Review of a nanobody design against TsaE

The target is TsaE, a tRNA threonylcarbamoyladenosine biosynthesis protein from Bacteroidota, and the binder is a 126-residue nanobody.

Target sequence: MVYEIKSIETLDKFAQSLIEEWGDKRIFALEGPMGAGKTTIINSICRHLQCMDNVSSPTFAIINVYRTKEQGNIYHFDLYRLKNADELLATGALEYFDSGSWCFIEWPEIADNLLPDDTVWIKIRVLEDDTRRLEVQLKAGNCQKTM

Starting design: QVQLQESGGGLVQAGGSLTLSCAVSGLTFSDYYMGWFRQAPGKEREFVAAILSRGGSTYYTDSVKGRFTISRDNAKNTVFLQMNSLKPEDTAVYYCAAISKPYAEGIYSSSGYDYWGQGTQVTVSS

Predicted complex (target, then binder):
Amino acid sequence: MVYEIKSIETLDKFAQSLIEEWGDKRIFALEGPMGAGKTTIINSICRHLQCMDNVSSPTFAIINVYRTKEQGNIYHFDLYRLKNADELLATGALEYFDSGSWCFIEWPEIADNLLPDDTVWIKIRVLEDDTRRLEVQLKAGNCQKTM
Amino acid sequence: QVQLQESGGGLVQAGGSLTLSCAVSGLTFSDYYMGWFRQAPGKEREFVAAILSRGGSTYYTDSVKGRFTISRDNAKNTVFLQMNSLKPEDTAVYYCAAISKPYAEGIYSSSGYDYWGQGTQVTVSS
């Protein structure tokens, strides 16, 4: 599926559509360049999940935990500063993926082998007019290129 | 006294289906991640599938994606591997394995798993 974000209104529509269409999934990976708006997008999704906490990038902390009114916890990862998948394993990431809670992962590329096959992969491109084009698919589609 | 016991192997024609089961005792099953590995004659043991402890997340090797499904029943201390659209290349001894704290290479490496079953033979004829 392909979405475009041009404004606050289209951002809110994307967040609503993501939850409606992909809400049977729990793990969401956001791939995009610096400044693509990954944290802003995650904040909009969290608002639609009735998040009770302020959303900010956990670049230093690696993992932030947010509470929701009725949706349980949200785990927000930022893997930008990690050197390898072993550092992610040391945080206990598999336990978070196993929790059944919502997981949103910025800079997911280094963790590809640790992410489950039913991860929703969101690829963000910034177009020349600053429109964000989001391609949303299951990770299994991305992993099928081998062989 | 941890015991993992596989069952459900056998001879099947290509295109057929089998369900493997692994009964687990002597550990707190819900605290363990479970995996299936296989070893064909003359080859190294290879990863097939894994499932995390609360039944949420699953992992598969590329050659079985879309054909095999791992599942678990924590009430029965049992992990399953549903194998559909079987191919002669799937012929191997299949091993059930358990791990509580995966490290480097994580759930994909046989060296990371603490407990192993005896194996069950799956033979796919053409």

Residues are numbered sequentially along each chain, not by an antibody scheme. All structures and binding effects described here are computed, and none has been measured.

The starting design sits against the target's helical residues Leu94, Phe97 and Asp98 and a neighbouring stretch from Asn113 to Asp117, which runs out into a loop. In the binder's CDR2, Leu52, Ser53 and Arg54 gather around target Asp98, while Ser57, Thr58 and Tyr59 meet Phe97 and the Leu114 to Asp117 segment. The binder's framework residues Tyr60 and Lys65 also engage Asp117, the lysine through a salt bridge. Tyr33 of CDR1 and Pro102 of CDR3 rest on target Leu94, and Tyr108 of CDR3 contacts target Asn113.

Every mutation is in the binder. Each variant is compared with its parent, the best design up to that point.

Ser53Ala, in CDR2, leaves the design about as likely to bind, by the model. The serine hydrogen-bonds to target Asp98 through both its backbone and its hydroxyl, and alanine keeps only the backbone bond. The hydroxyl therefore seems to add little, perhaps because neighbouring residues also engage that aspartate. The mutation is not carried forward.

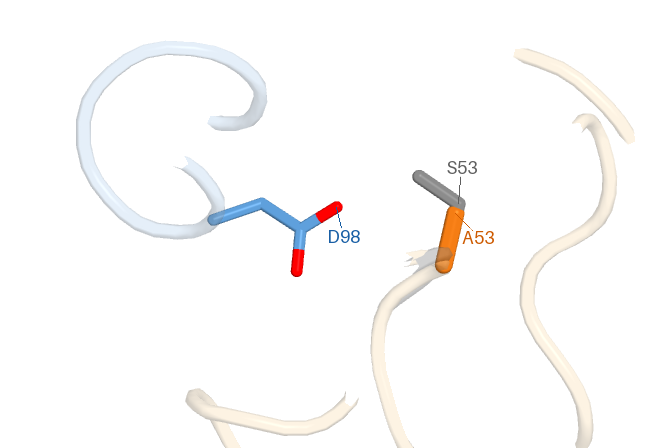
Ser53Ala beside target Asp98, with the old side chain in gray, the new one in orange and target residues in blue. These views use one predicted model apiece and draw its polar contacts as dashes; the description keeps to bonds found in a majority of the models.

Ser57Ile/Tyr59Arg makes binding less likely in the model. In the parent, Ser57 hydrogen-bonds to the backbone of target Phe97 and lies against Pro116. Tyr59 hydrogen-bonds to the backbone of target Leu114 and covers Leu114, Leu115 and Pro116. The variant replaces both side chains and has no reliable placement on the target, so this result cannot say which change is responsible.

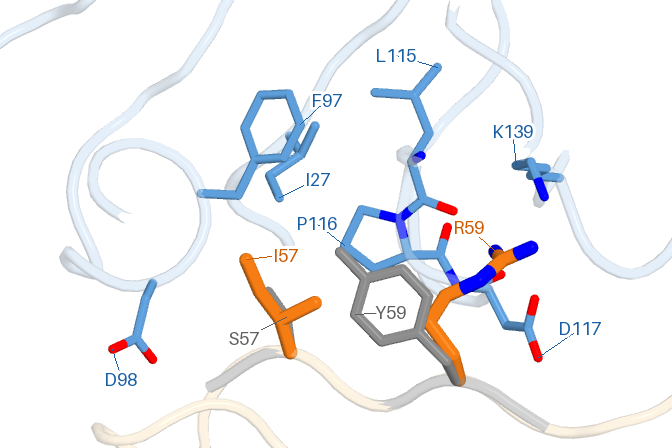
Ser57Ile/Tyr59Arg laid onto the parent's pose, near target Ile27, Phe97, Asp98 and Leu115 to Asp117.

With Ser57Arg, the predicted likelihood of binding is essentially unchanged. Arginine keeps the serine's contacts with target Phe97 and Pro116, reaches Ile27 and forms a salt bridge with Asp118. Elsewhere, binder Ala104 comes to rest on target Asp86, but binder Lys65 loses its salt bridge to Asp117. The gains and the loss may cancel, and the starting design remains the parent.

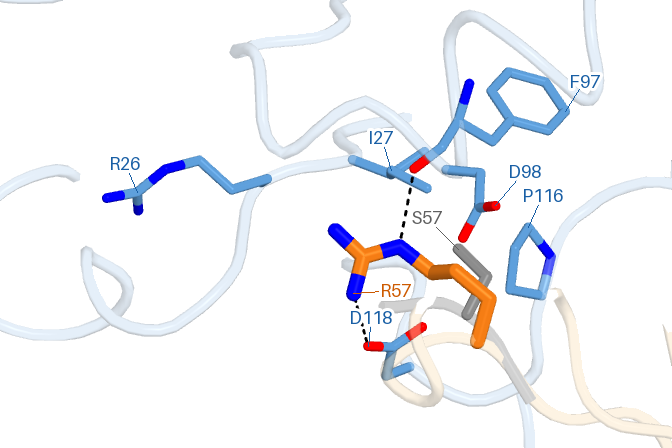
Ser57Arg among target Arg26, Ile27, Phe97, Asp98, Pro116 and Asp118.

The Tyr59Val variant is less likely to bind, by the model, and its position on the target becomes uncertain. Valine is hydrophobic, but it is short and has no hydroxyl. It probably can neither span target Leu114 to Pro116 as the ring does nor replace the hydrogen bond to the Leu114 backbone.

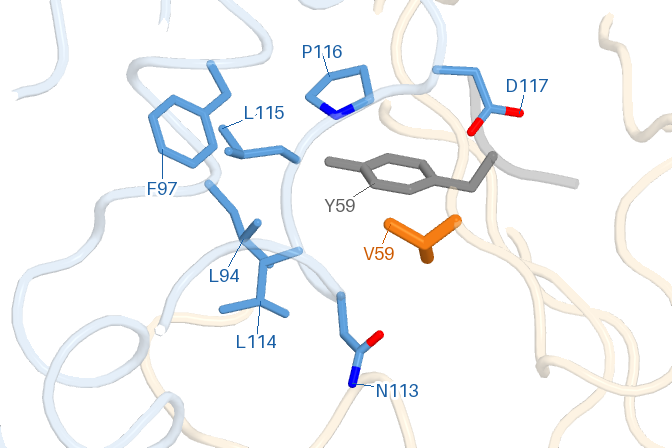
Tyr59Val with target Leu94, Phe97 and Asn113 to Asp117.

Tyr59Arg on its own also lowers the modelled chance of binding, with no well-defined complex. Arginine has length and hydrogen-bond donors, but it offers a flexible, charged chain to a largely nonpolar patch. This mutation could be enough to account for the earlier Ser57Ile/Tyr59Arg result, which leaves the isoleucine's effect unknown.

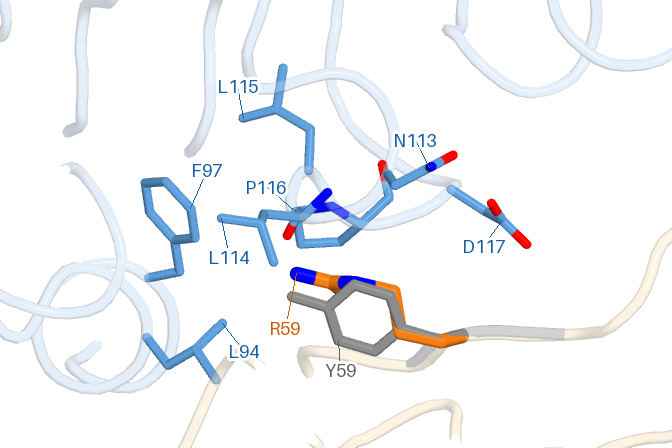
Tyr59Arg laid onto the parent's pose, facing target Leu94, Phe97 and Asn113 to Asp117.

For Tyr59Gln, the model again finds binding less likely, and it cannot place the nanobody with confidence. Glutamine can donate a hydrogen bond without bringing a charge, yet it has no broad face to lay over the target's leucines and proline. Taken together, the three replacements suggest that the site favors tyrosine's combination of a flat ring and a polar tip.

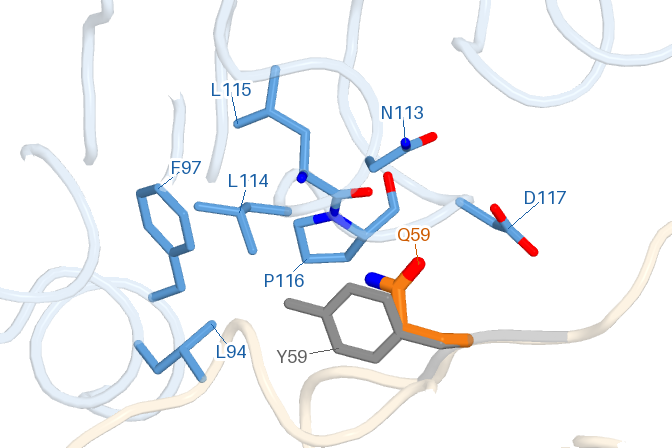
Tyr59Gln laid onto the parent's pose, alongside target Leu94, Phe97 and Asn113 to Asp117.

Ser57Phe gives a design that the model considers less likely to bind. No dependable pose emerges to compare with the serine's contacts at target Phe97 and Pro116. Size alone is an unlikely reason, since arginine is tolerated in this same parent. A rigid ring may fit poorly where a flexible chain can bend away, and it cannot donate a side-chain hydrogen bond.

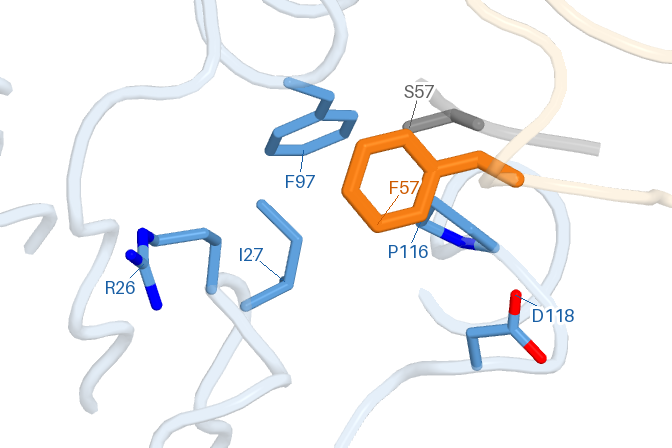
Ser57Phe near target Arg26, Ile27, Phe97, Pro116 and Asp118.

Thr58Arg, also in CDR2, is more likely to bind, by the model, and becomes the new parent. Both threonine and arginine make the same backbone-to-backbone hydrogen bond with target Asp117, and the new side chain adds no contact, so the contacts do not explain the gain. One possibility is that a positive charge is welcome in the general vicinity of the acidic Asp117 and Asp118.

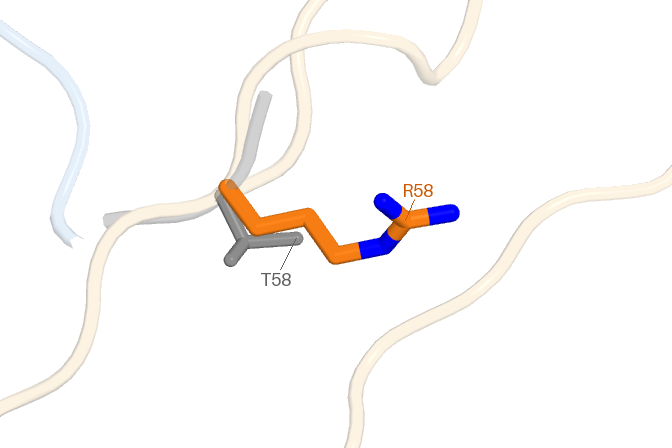
Thr58Arg, with no target residue close enough to be drawn.

On this new parent, Gly55Asn reduces the predicted likelihood of binding. The glycine, in the CDR2 turn, hydrogen-bonds through its backbone to target Asp98, whereas the variant has no settled pose. Glycine permits tight turns and close approach, so an added side chain may distort the loop or crowd the target.

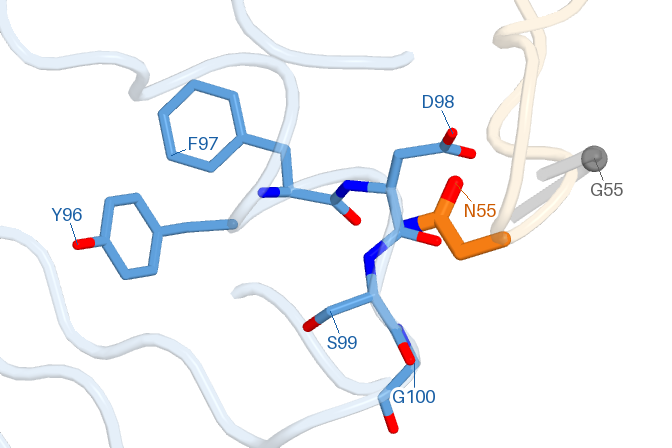
Gly55Asn laid onto the parent's pose, next to target Tyr96 to Gly100.

Leu52His/Ala104Leu is far less likely to bind, according to the model. The parent's Leu52 lies against target Leu94 and Asp98, while Ala104 in CDR3 only grazes target Leu89 and Leu114. The variant puts a polar ring at the first position and more bulk at the second, and it cannot be placed reliably. Either change, or both, could be responsible.

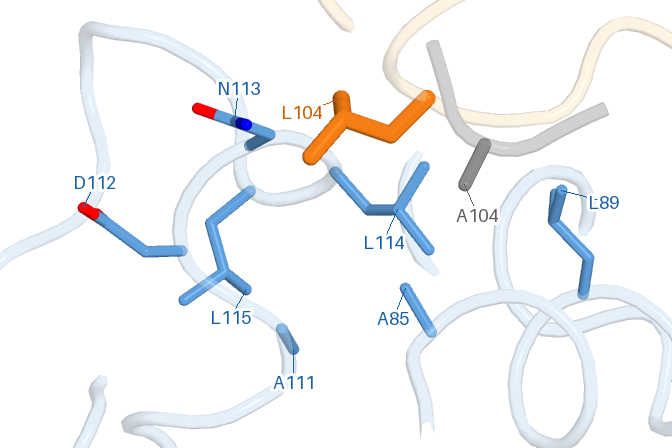
The Ala104Leu mutation laid onto the parent's pose, near target Ala85, Leu89 and Ala111 to Leu115.

With Leu52Asp alone, the modelled chance of binding falls sharply. A carboxylate replaces the nonpolar side chain that rests on target Leu94 and Asp98, and no clear binding arrangement remains. The likely costs are lost hydrophobic contact and a negative charge brought up against the target's own aspartate.

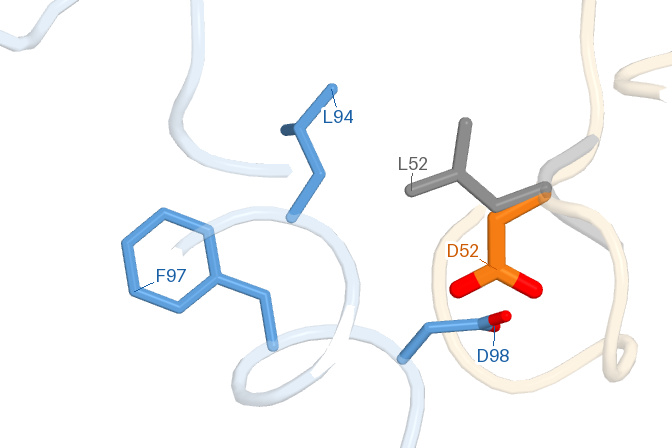
Leu52Asp laid onto the parent's pose, facing target Leu94, Phe97 and Asp98.

Leu52Glu likewise leaves the design much less likely to bind in the model, again without a trustworthy pose. The extra methylene does not make up for leucine's branched, nonpolar end, and the charge would still be near target Asp98. The similar result for both acids points to chemistry more than reach.

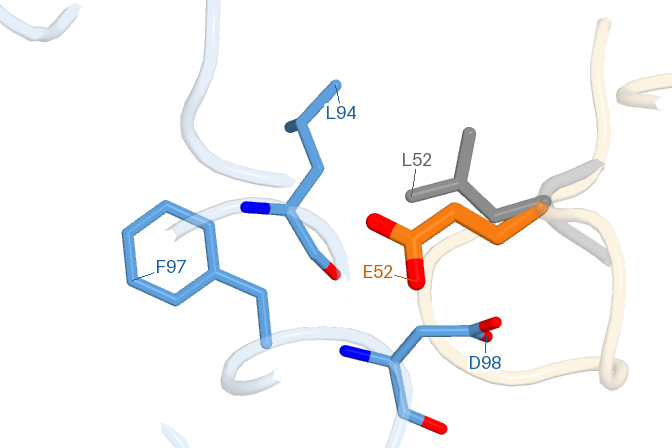
Leu52Glu laid onto the parent's pose, with target Leu94, Phe97 and Asp98.

The model rates Leu52Gln/Pro102Leu as far less likely to bind, and its placement is uncertain. In this parent, Pro102 only brushes target Leu89 and Leu94, though it may help shape CDR3. Glutamine is neutral, so charge repulsion cannot explain this result. Every variant at position 52 trades leucine for something polar, which suggests that hydrophobic contact matters there, but the proline mutation may also contribute.

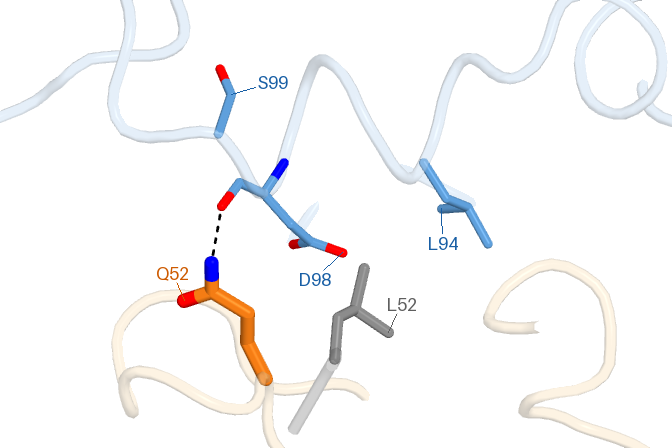
The Leu52Gln mutation near target Leu94, Asp98 and Ser99.

Ile107Arg, in CDR3, makes the nanobody less likely to bind, by the model. The isoleucine has only a glancing contact with target Leu94, and the variant yields no dependable complex. So light a contact hardly explains the loss. The isoleucine may support the loop's shape, or a charge may be unwelcome near the target's leucines.

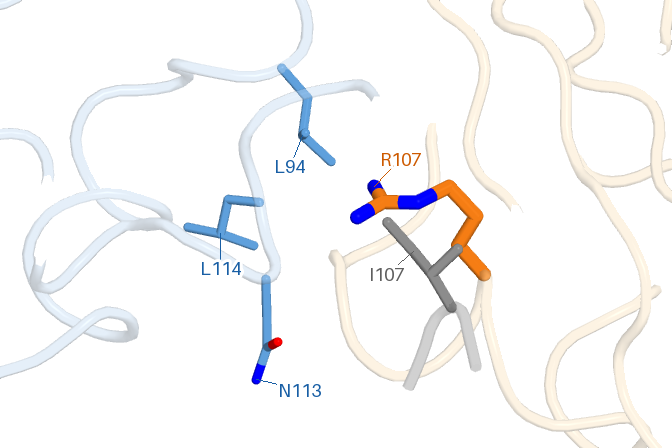
Ile107Arg close to target Leu94, Asn113 and Leu114.

Ser57Lys lowers the predicted chance of binding. In the Thr58Arg parent, Ser57 hydrogen-bonds to the backbones of target Phe97 and Asp98, bonds to Asp98 through its own backbone, and touches Pro116. The lysine variant has no firm pose. A long chain may be unable to reproduce that compact network, and it also puts a second positive charge beside binder Arg58.

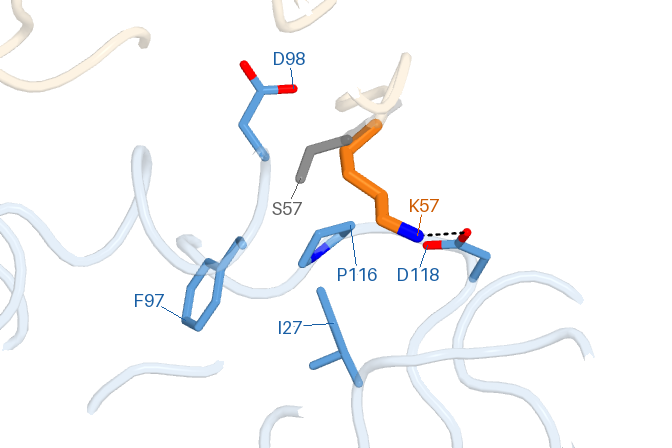
Ser57Lys among target Ile27, Phe97, Asp98, Pro116 and Asp118.

Ser57Arg, now made on the Thr58Arg parent, is far less likely to bind, by the model. The serine's network gives way to an uncertain placement, although the same mutation is neutral in the starting design. The two backgrounds differ only at position 58, so the adjacent arginines may repel each other or compete for the same acidic patch. Tolerance in one parent need not carry over to the next.

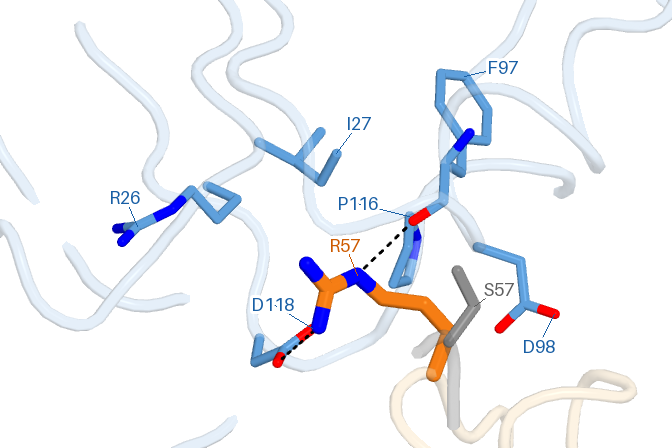
Ser57Arg with target Arg26, Ile27, Phe97, Asp98, Pro116 and Asp118.

Arg54His/Tyr108Ser raises the modelled likelihood of binding, and both mutations are carried forward. Histidine keeps the arginine's backbone hydrogen bond and packing with target Asp98. Serine gives up the tyrosine's packing and hydrogen bond at target Asn113 and makes no lasting contact of its own. Elsewhere, binder Arg58 now lies against target Asp118 and bonds to it through the backbone, while binder Lys65 comes near the like-charged target Lys139. A small shift toward the acidic loop may explain the gain, but neither mutation is tested alone.

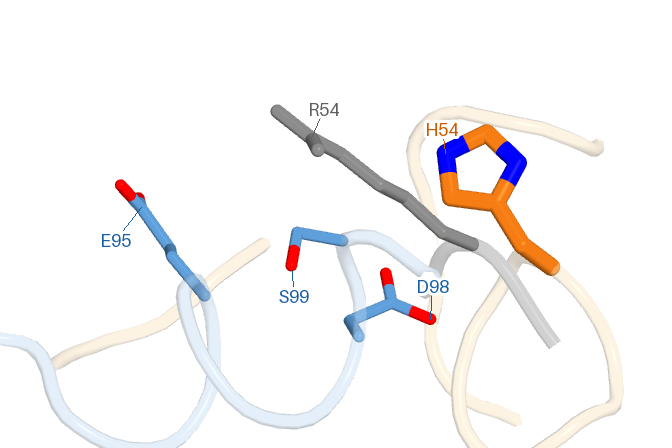
The Arg54His mutation beside target Glu95, Asp98 and Ser99.

With Tyr103Pro in CDR3, the design is far more likely to bind, by the model, and the mutation is kept. The tyrosine only skims target Glu95, whereas proline settles onto target Leu94. Its compact nonpolar ring suits that exposed leucine. Following directly on binder Pro102, it may also stiffen the loop in a shape that fits the helix.

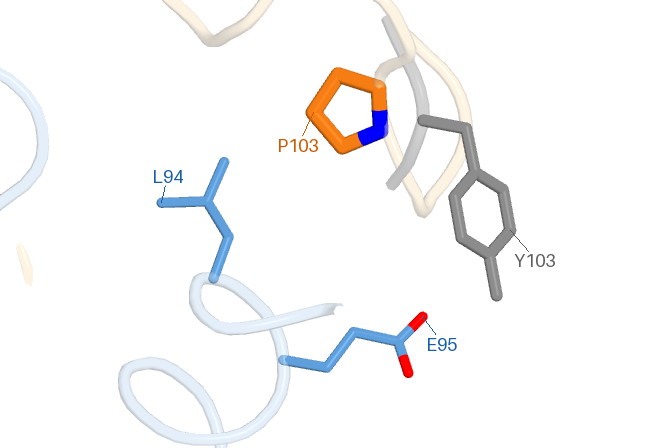
Tyr103Pro next to target Leu94 and Glu95.

The best design overall carries Arg54His/Thr58Arg/Tyr103Pro/Tyr108Ser. By the model, it is far more likely to bind than the starting design, and its interface is predicted with confidence.

Final design: QVQLQESGGGLVQAGGSLTLSCAVSGLTFSDYYMGWFRQAPGKEREFVAAILSHGGSRYYTDSVKGRFTISRDNAKNTVFLQMNSLKPEDTAVYYCAAISKPPAEGISSSSGYDYWGQGTQVTVSS

In this complex, binder His54 hydrogen-bonds to target Asp98 through its side chain as well as its backbone, and binder Lys101 forms a salt bridge with the same aspartate. Binder Leu52 now rests on target Phe97 and Asp98. Binder Arg58 forms a salt bridge with Asp118, although it also lies near the target's positively charged Lys25.

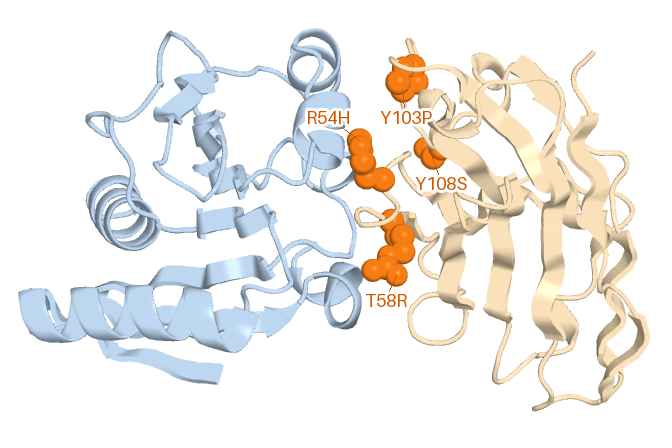
The whole final complex, with the target in pale blue, the binder in pale orange and side chains that differ from the start as orange spheres.

For this target, the predictions favor a binder that surrounds Asp98 with hydrogen bonds, covers the nonpolar surface at Leu94, Phe97 and Leu114 to Pro116, and offers positive charge to Asp117 and Asp118. CDR2 carries most of that interface. It does best with hydrophobic leucine at 52, glycine at 55, a small polar serine at 57, arginine at 58 and tyrosine's ring and hydroxyl at 59. In CDR3, a compact proline at 103 is favored against target Leu94. Histidine at 54 and serine at 108 are supported only as a pair, and the hydroxyl at 53 appears dispensable in the starting design.

The predictions argue against acids at binder position 52, and probably other polar residues there too. They also disfavor asparagine at 55, phenylalanine at 57, a basic residue at 57 alongside Arg58, valine, glutamine or arginine at 59, and arginine at 107.